Designing a minibinder against a Mucilaginibacter protein

The target is a gamma-glutamylcyclotransferase family protein from Mucilaginibacter.

Target sequence: MEYLFAYGTLLKHFENEVLKPLEDFLTFTGKGLLKGELYDLGEYPALIKAKELSQTVAGEVYSIDSNANHVLAALDEYEGAEYSRQQQWVRLHNGKEVRCWVYVYQYTPGPNHIKIIDGDYLAYIRNKVDNG

Starting binder sequence: MDVEKVLKRLSPDDYFAVETARRHIRRYVLAKRYQKPSEEMVRNKERQLEKNIRKLEEIAEKLKKAGEKELEEAVEEVIREVEEEKKNA

Predicted structure:
């Protein structure tokens, strides 16, 4: 069983229609946290490996029910060259740990990139829209 | 023509390719205008866009051969949008 951790534009909240052909292969498993740092790249986020182990990123875990190679190849194309797909441990809200595929940003965030301190992209975006 | 409505009538795989190209051109424009990307980052993004455009050209040719003129025209419009945005970024 393969798992995917989504923390940005792949989150269910965005109802990303481009991922519609993949939805039949993905089942929501739960919300979880992984160790990492999150940055705002303008209209999409970047996850990088945490320098401090206390840093976490909130996200959603999906199981890849079938056709995992097709699903992962499509996601690789969707995320593009800025990211690499890596395995990382995610702690689900029920306390269980699952090894997930995660898209990790390949570059160092630049000076114009804002760190998302609480690691929660949805909360960050809602505040950004509400506060202007 | 309502291009957005027409594009949603594509097969799921073809629609995915179209929207993926649109995602990458948007990110290219953002990087070029606001993020001072390295030359390596720009080259990688441009290679990704070239790959996306080639895929859309294959889709358009397939649709042309199938007689799907409205769908072909919608995909060709996306190709023109991506190429123009790249040039103007």
């Amino acid at each position: 069983m393969e798992y995917l951790f989504a923390y940005g534009t792949l989150l269910k909240h965005f109802e990303n229609e481009v991922l519609k052909p993949l939805e039949d292969f993905l089942t929501f498993t739960g919300k979880g946290l992984l160790k990492g740092e999150l940055y705002d790249l303008g209209e999409y986020p970047a996850l990088i490996k945490a320098k401090e182990l206390s840093q976490t990123v909130a996200g959603e875990v999906y199981s890849i029910d079938s056709n995992a190679n097709h699903v992962l190849a499509a996601l690789d194309e969707y995320e593009g060259a800025e990211y690499s797909r890596q395995q990382q441990w995610v702690r689900l809200h029920n306390g269980k740990e699952v090894r997930c595929w995660v898209y990790v940003y390949q570059y160092t965030p630049g000076p114009n990139h804002i760190k998302i301190i609480d690691g929660d992209y949805l909360a960050y975006i809602r505040n950004k829209v509400d506060n202007g | 023509m309502d291009v957005e409505k027409v594009l949603k009538r594509l097969s799921p795989d073809d629609y995915f390719a179209v929207e993926t190209a649109r995602r990458h051109i948007r990110r290219y424009v953002l990087a070029k205008r606001y993020q001072k990307p390295s030359e390596e980052m720009v080259r990688n993004k441009e290679r990704q866009l070239e790959k996306n455009i080639r895929k859309l050209e294959e889709i358009a040719e397939k649709l042309k051969k199938a007689g799907e003129k409205e769908l072909e025209e919608a995909v060709e419009e996306v190709i023109r949008e991506v190429e123009e945005e790249k040039k103007n970024a």

All structures and binding effects described here are computed predictions, not laboratory measurements.

1. What do Tyr15Met, Glu19Leu and Thr20His do in helix 2 of the starting binder? Result: Predicted affinity decreases sharply. The original residues rest against target Glu17, Val18 and Glu77, respectively, whereas the variant cannot be placed reliably on the target. Any of the mutations could be responsible. The starting design remains the template, the best design so far and the basis for the next variant.

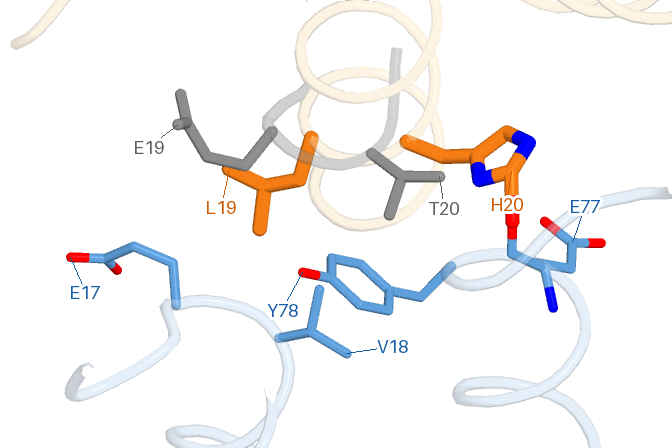
Thr20His and Glu19Leu near target Glu17, Val18, Glu77 and Tyr78, with old side chains in gray, new ones in orange and target residues in blue. Here and below, any dashes link polar atoms that lie close in one sampled model; only those that persist from model to model count as bonds in the text.

2. How does Asp13Trp, early in helix 2, fare? Result: It outperforms the template in silico by a wide margin. Aspartate only grazes target Pro21, while tryptophan lies against Pro21, Leu22, His70 and Ala74. The broad indole ring probably covers a largely nonpolar patch that a short, charged side chain leaves exposed. This variant becomes the template.

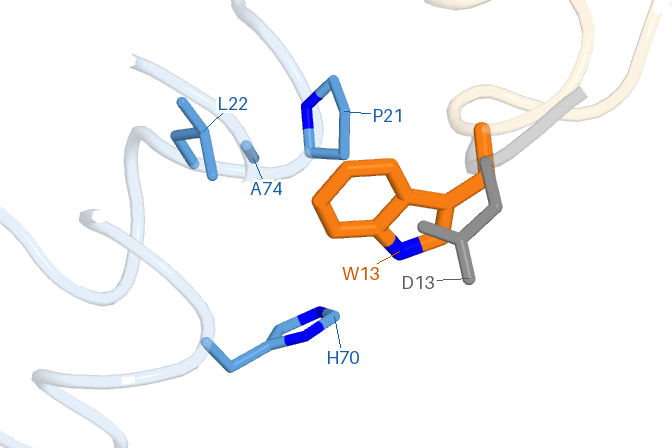
Asp13Trp beside target Pro21, Leu22, His70 and Ala74.

3. What happens with Phe16Ile and Arg23Gln in helix 2, plus Lys45Ser in helix 3? Result: Computed binding goes down. Isoleucine meets target Pro21 and Leu22 instead of the phenylalanine's partners, Val18, Leu19, Ala74 and Tyr78. Glutamine stays against target Tyr78 but lacks the arginine's hydrogen bonds to it and salt bridge to Glu79, and serine gives up the salt bridge to target Glu82. Each loss could contribute, and the template stays.

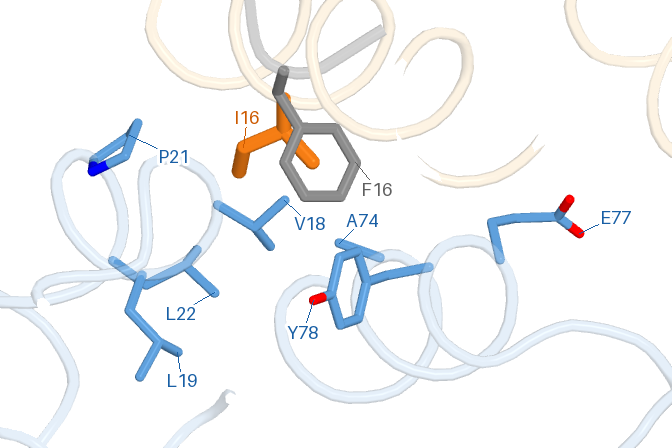
Phe16Ile among target Val18, Leu19, Pro21, Leu22, Ala74 and Tyr78.

4. Where does Lys8Pro in helix 1 lead when combined with Pro12Lys and Phe16Ala in helix 2? Result: The variant ranks far worse. Proline removes the salt bridge to target Glu17 and may strain the helix, while the new lysine keeps the contact with target Pro21. Alanine touches target Val18 and Pro21 but cannot reach Leu19, Ala74 or Tyr78, probably leaving a gap where the ring was. None of these mutations is kept.

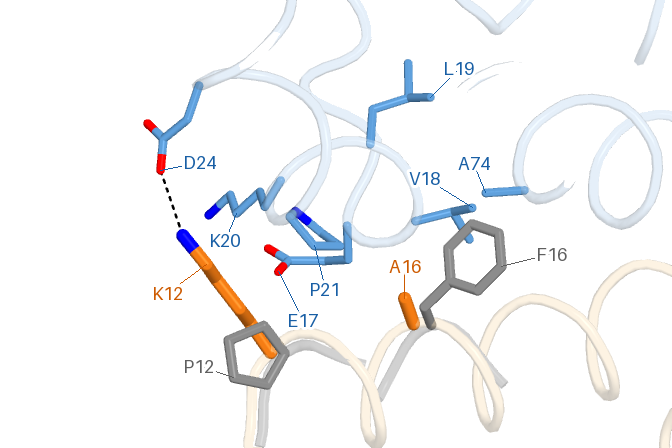
Phe16Ala and Pro12Lys with target Glu17, Val18, Leu19, Pro21 and Ala74.

5. What is the effect of Lys8Gln, Phe16Met and Arg23Leu? Result: Predicted affinity is lower, so the template is unchanged. Methionine preserves contact with target Val18 and Ala74 but trades Leu19 and Tyr78 for Pro21 and Leu22. Leucine sits against target Tyr78 without hydrogen bonding, and the salt bridges to target Glu17 and Glu79 disappear. Nonpolar contact alone may be a poor substitute for those polar links.

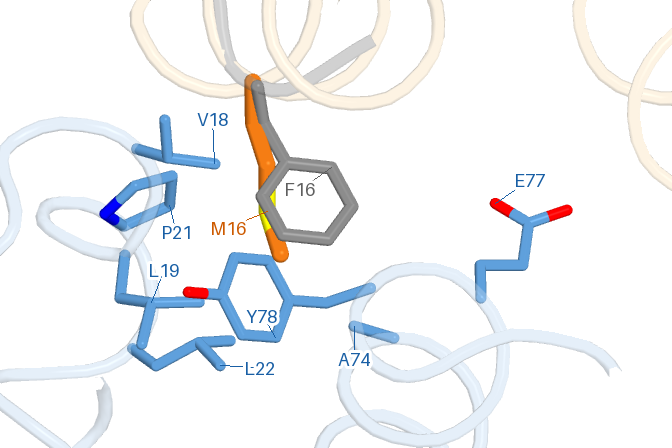
Phe16Met among target Val18, Leu19, Pro21, Leu22, Ala74 and Tyr78.

6. How does the binder respond to Pro12Ala along with Asn44Pro and Lys45Glu in helix 3? Result: It underperforms in silico, and the variant is dropped. Alanine still meets target Pro21, but the new proline loses the asparagine's hydrogen bond to target Tyr107 and may distort the helix. Glutamate replaces a salt bridge to target Glu82 with a close approach of like charges, another plausible cost.

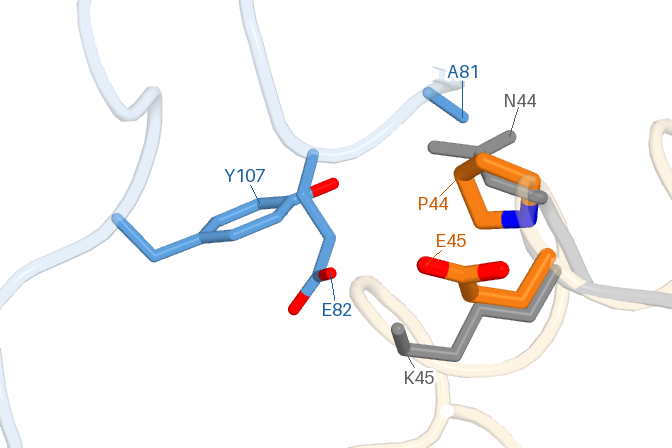
Lys45Glu and Asn44Pro near target Ala81, Glu82 and Tyr107.

7. What comes of Phe16Tyr, Arg27Lys and Lys45Arg? Result: Computed binding goes down steeply. Tyrosine adds hydrogen bonds to the target backbone at Ala74 and Tyr78, though it loses Leu19. The lysine in helix 2 stays on target Tyr44 and gains polar links to Glu79 and Glu82, while the new arginine retains the Glu82 salt bridge. These contacts do not explain the drop, although burying a hydroxyl in a nonpolar site could be costly. The template stands.

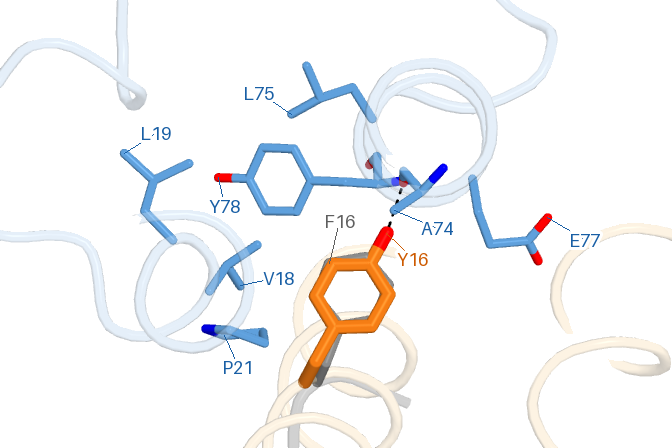
Phe16Tyr with target Val18, Leu19, Pro21, Ala74 and Tyr78.

8. What does Asn44Lys do alone? Result: It ranks worse and is not kept. Asparagine hydrogen bonds to target Tyr107, whereas lysine only brushes that residue and Ala81. With no other mutation involved, this suggests that the position benefits from a polar group suitably placed to pair with the tyrosine.

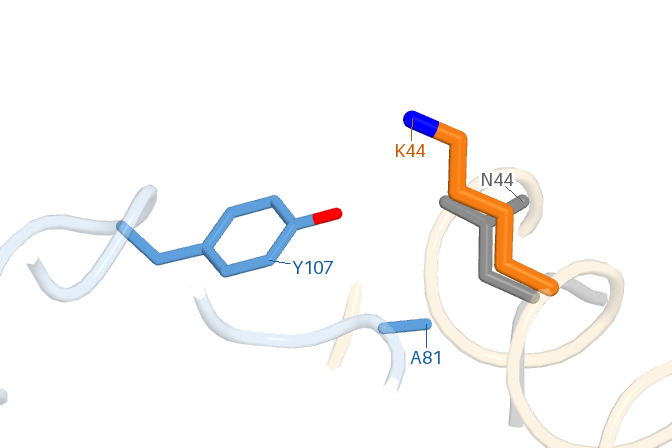
Asn44Lys beside target Ala81 and Tyr107.

9. How do Glu19Gln, Arg27Asp and Lys45Ile compare with the template? Result: Predicted affinity decreases, and the variant is set aside. Glutamine and isoleucine maintain contact with target Val18 and Glu82, respectively, but the lysine's salt bridge is gone. Aspartate still touches target Tyr44 while bringing a negative charge near Glu82. That repulsion, along with a lost hydrogen bond from binder Arg23 to target Tyr78, may outweigh a new salt bridge between binder Lys55 and target Glu77.

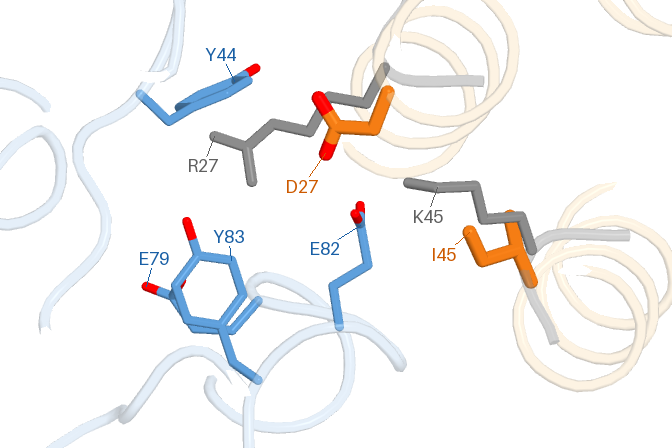
Arg27Asp and Lys45Ile near target Tyr44, Glu79, Glu82 and Tyr83.

10. What follows from Arg23Phe, Arg26Trp and Leu30Ala along helix 2? Result: The variant underperforms heavily in silico and is discarded. In the template, Arg23 and Arg26 form salt bridges to target Glu79 and Glu43, and binder Leu30 also rests on Glu43. No dependable binding arrangement emerges for the variant, perhaps because bulky, neutral rings suit this acidic surface poorly.

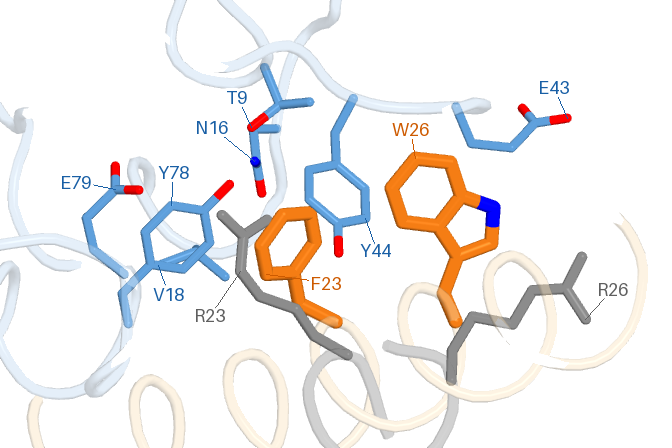
Arg23Phe and Arg26Trp with target Glu43, Tyr44, Tyr78 and Glu79.

11. How does Met41Gln in helix 3 affect the design? Result: Computed binding goes down, so the template keeps methionine. Both side chains lie against target Tyr107, and the contacts offer no clear explanation. The more polar glutamine may simply gain less from covering an aromatic ring.

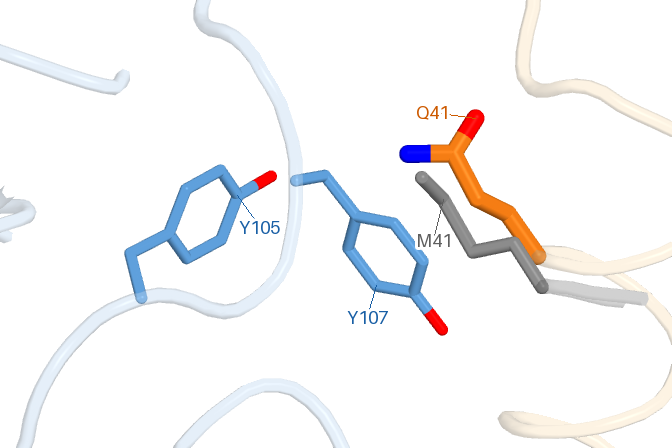
Met41Gln beside target Tyr105 and Tyr107.

12. What about Thr20Asn and His24Leu in helix 2, together with Met41Trp? Result: Predicted affinity is much lower, and the variant's placement on the target is uncertain. Threonine has only light contact with target Glu77 and Tyr78, but histidine hydrogen bonds to their backbone, which a leucine side chain cannot do. Tryptophan might also crowd target Tyr107. These effects cannot be separated, and the template remains.

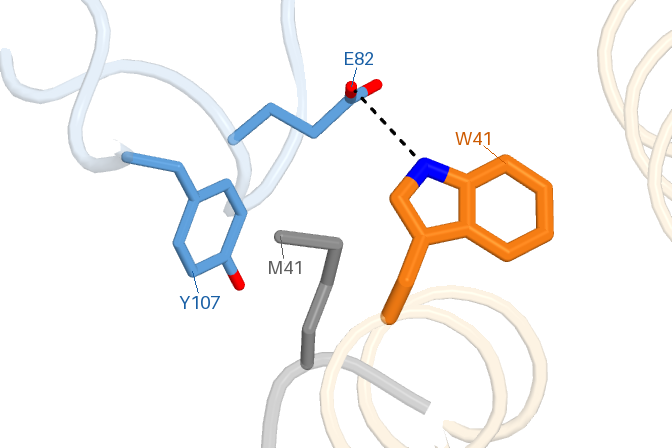
Met41Trp near target Glu82 and Tyr107.

13. What happens when Leu30Glu and Ala31Val, late in helix 2, accompany Lys45Met? Result: Predicted affinity increases. Binder position 30 exchanges target Glu43 for a glancing contact with Leu41, and valine just reaches target Glu82. Methionine lies along Glu82 without the lysine's salt bridge, but binder Arg27 now supplies one, and binder Met41 also meets Glu82. This rearrangement may account for the gain, though no mutation can take sole credit. All three enter the template.

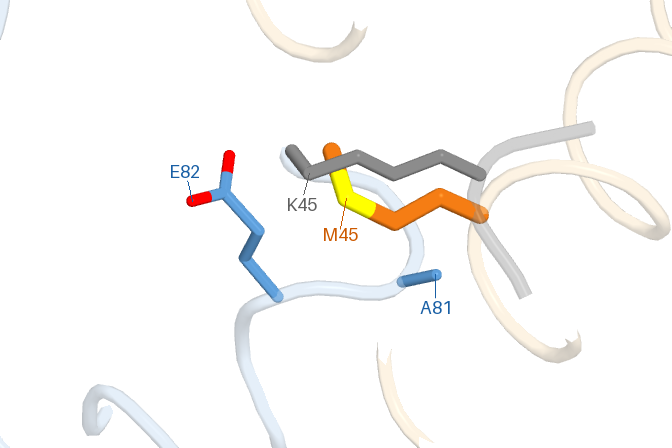
Lys45Met beside target Ala81 and Glu82.

14. How does Met41Gln fare on this template? Result: It ranks worse again and is not adopted. Methionine here touches both target Glu82 and Tyr107, while glutamine retains only Tyr107. A new hydrogen bond from Gln35, in a binder loop, to target His113 apparently does not compensate.

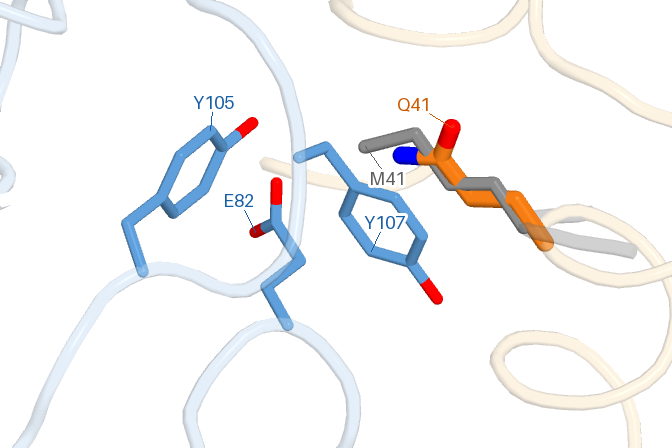
Met41Gln with target Glu82, Tyr105 and Tyr107.

15. What if Met41Gln comes with Asn44Glu and, at the end of helix 2, Tyr34Asp? Result: Computed binding goes up, making this the new template. Aspartate skims target Gly110, Pro111 and His113, where tyrosine had no lasting contact. Gln41 stays against target Tyr107 and adds a hydrogen bond through its own backbone, while Glu44 preserves the asparagine's hydrogen bond to that tyrosine. Binder Val31 joins them there, and binder Arg23 swaps a hydrogen bond to target Tyr78 for one to the Glu79 backbone. Since Met41Gln alone ranks worse, the gain probably depends on one or both accompanying mutations.

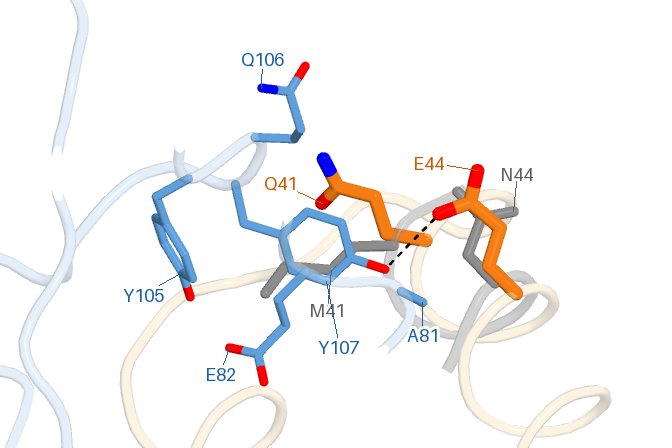
Met41Gln and Asn44Glu near target Ala81, Glu82, Tyr105 and Tyr107.

16. What do Arg23Ile, Arg27Tyr and Gln35Phe do together? Result: The variant ranks far worse, with no trustworthy model of the complex. The mutations remove the charges that pair with target Glu79 and Glu82, along with the loop amide that hydrogen bonds to target Tyr105 and the Thr108 backbone. Losing polar anchors across so much of the site is a likely cause. The template is retained.

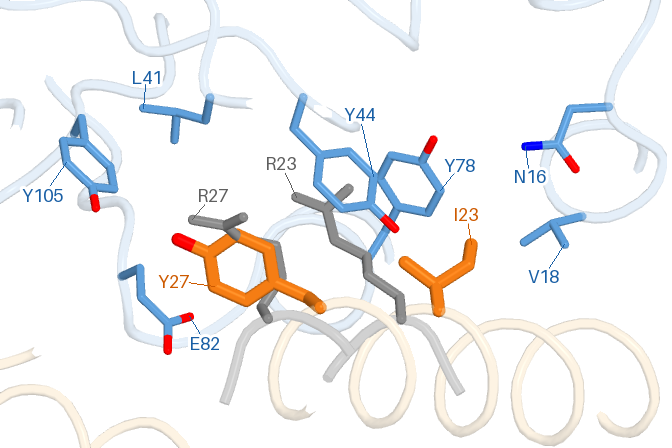
Arg23Ile and Arg27Tyr among target Leu41, Tyr44, Tyr78, Glu82 and Tyr105.

17. What is the effect of Gln48Asn in helix 3? Result: It underperforms in silico, so glutamine stays. Glutamine rests on target Gly80 and hydrogen bonds to the backbone of Ala81, while asparagine makes only faint contact with either. The amide is the same, but a side chain one methylene shorter seems unable to put it in place.

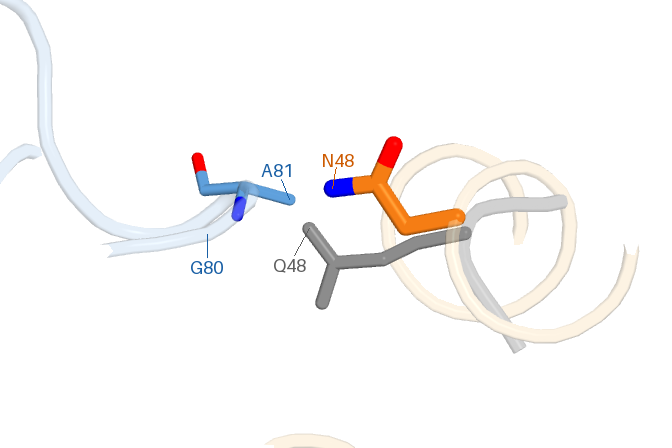
Gln48Asn beside target Gly80 and Ala81.

18. How does Pro12Trp, at the start of helix 2, fare? Result: Predicted affinity is essentially unchanged. Tryptophan keeps the proline's contact with target Pro21, reaches Leu22 and hydrogen bonds to the Val18 backbone. However, binder Trp13 loses target Pro21 and Leu22, and binder Tyr15 loses target Glu17. The neighboring tryptophans appear to compete for the same surface, and the template keeps proline.

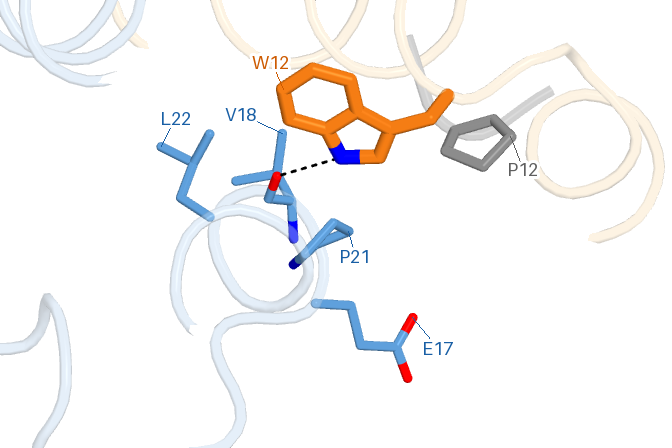
Pro12Trp with target Glu17, Val18, Pro21 and Leu22.

The best design is variant 15, which ranks far better than the start and has a confidently predicted interface. It carries Asp13Trp, Leu30Glu, Ala31Val, Tyr34Asp, Met41Gln, Asn44Glu and Lys45Met.

Final binder sequence: MDVEKVLKRLSPWDYFAVETARRHIRRYVEVKRDQKPSEEQVREMERQLEKNIRKLEEIAEKLKKAGEKELEEAVEEVIREVEEEKKNA

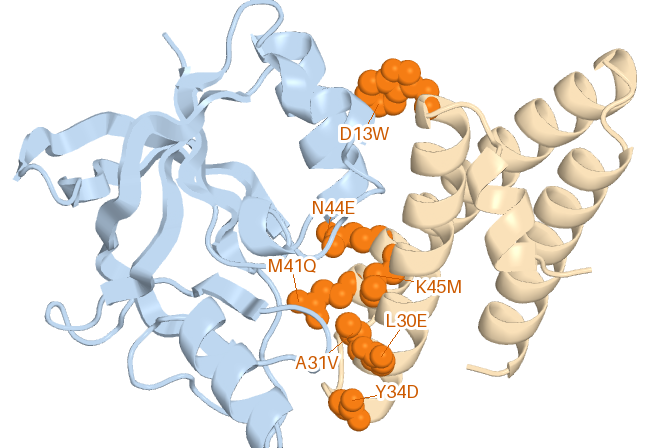
The final complex, with the target in pale blue, the binder in pale orange and side chains that differ from the start as orange spheres.

For this target, the predictions favor a binder whose helix 2 starts with an aromatic face and continues with a polar, positively charged one. Binder Trp13, the clearest individual gain, covers target Pro21, Leu22, His70 and Ala74, while binder Phe16 fits against Val18, Leu19, Ala74 and Tyr78. Farther along, binder Arg23, Arg26 and Arg27 pair with target Glu79, Glu43 and Glu82, and binder His24 hydrogen bonds to the target backbone. Every variant replacing Phe16 or these polar anchors ranks worse, although each also carries other mutations.

Beyond helix 2, the favored design places hydrogen-bonding groups at the appropriate reach: binder Gln35 toward target Tyr105 and Thr108, asparagine or glutamate at binder position 44 toward target Tyr107, and binder Gln48 toward the target backbone at Ala81. Methionine is accommodated at binder position 45 with Arg27 pairing with target Glu82. At position 41, methionine is preferred to glutamine as a lone swap, and glutamine is carried forward only alongside Asp34 and Glu44.

The predictions argue against swapping the arginines for hydrophobic residues, putting acidic side chains at binder positions 27 or 45 beside target Glu82, using lysine or proline at position 44, or shortening Gln48. Added bulk seems to pay where it covers unused target surface, and to offer little where it displaces a neighbor.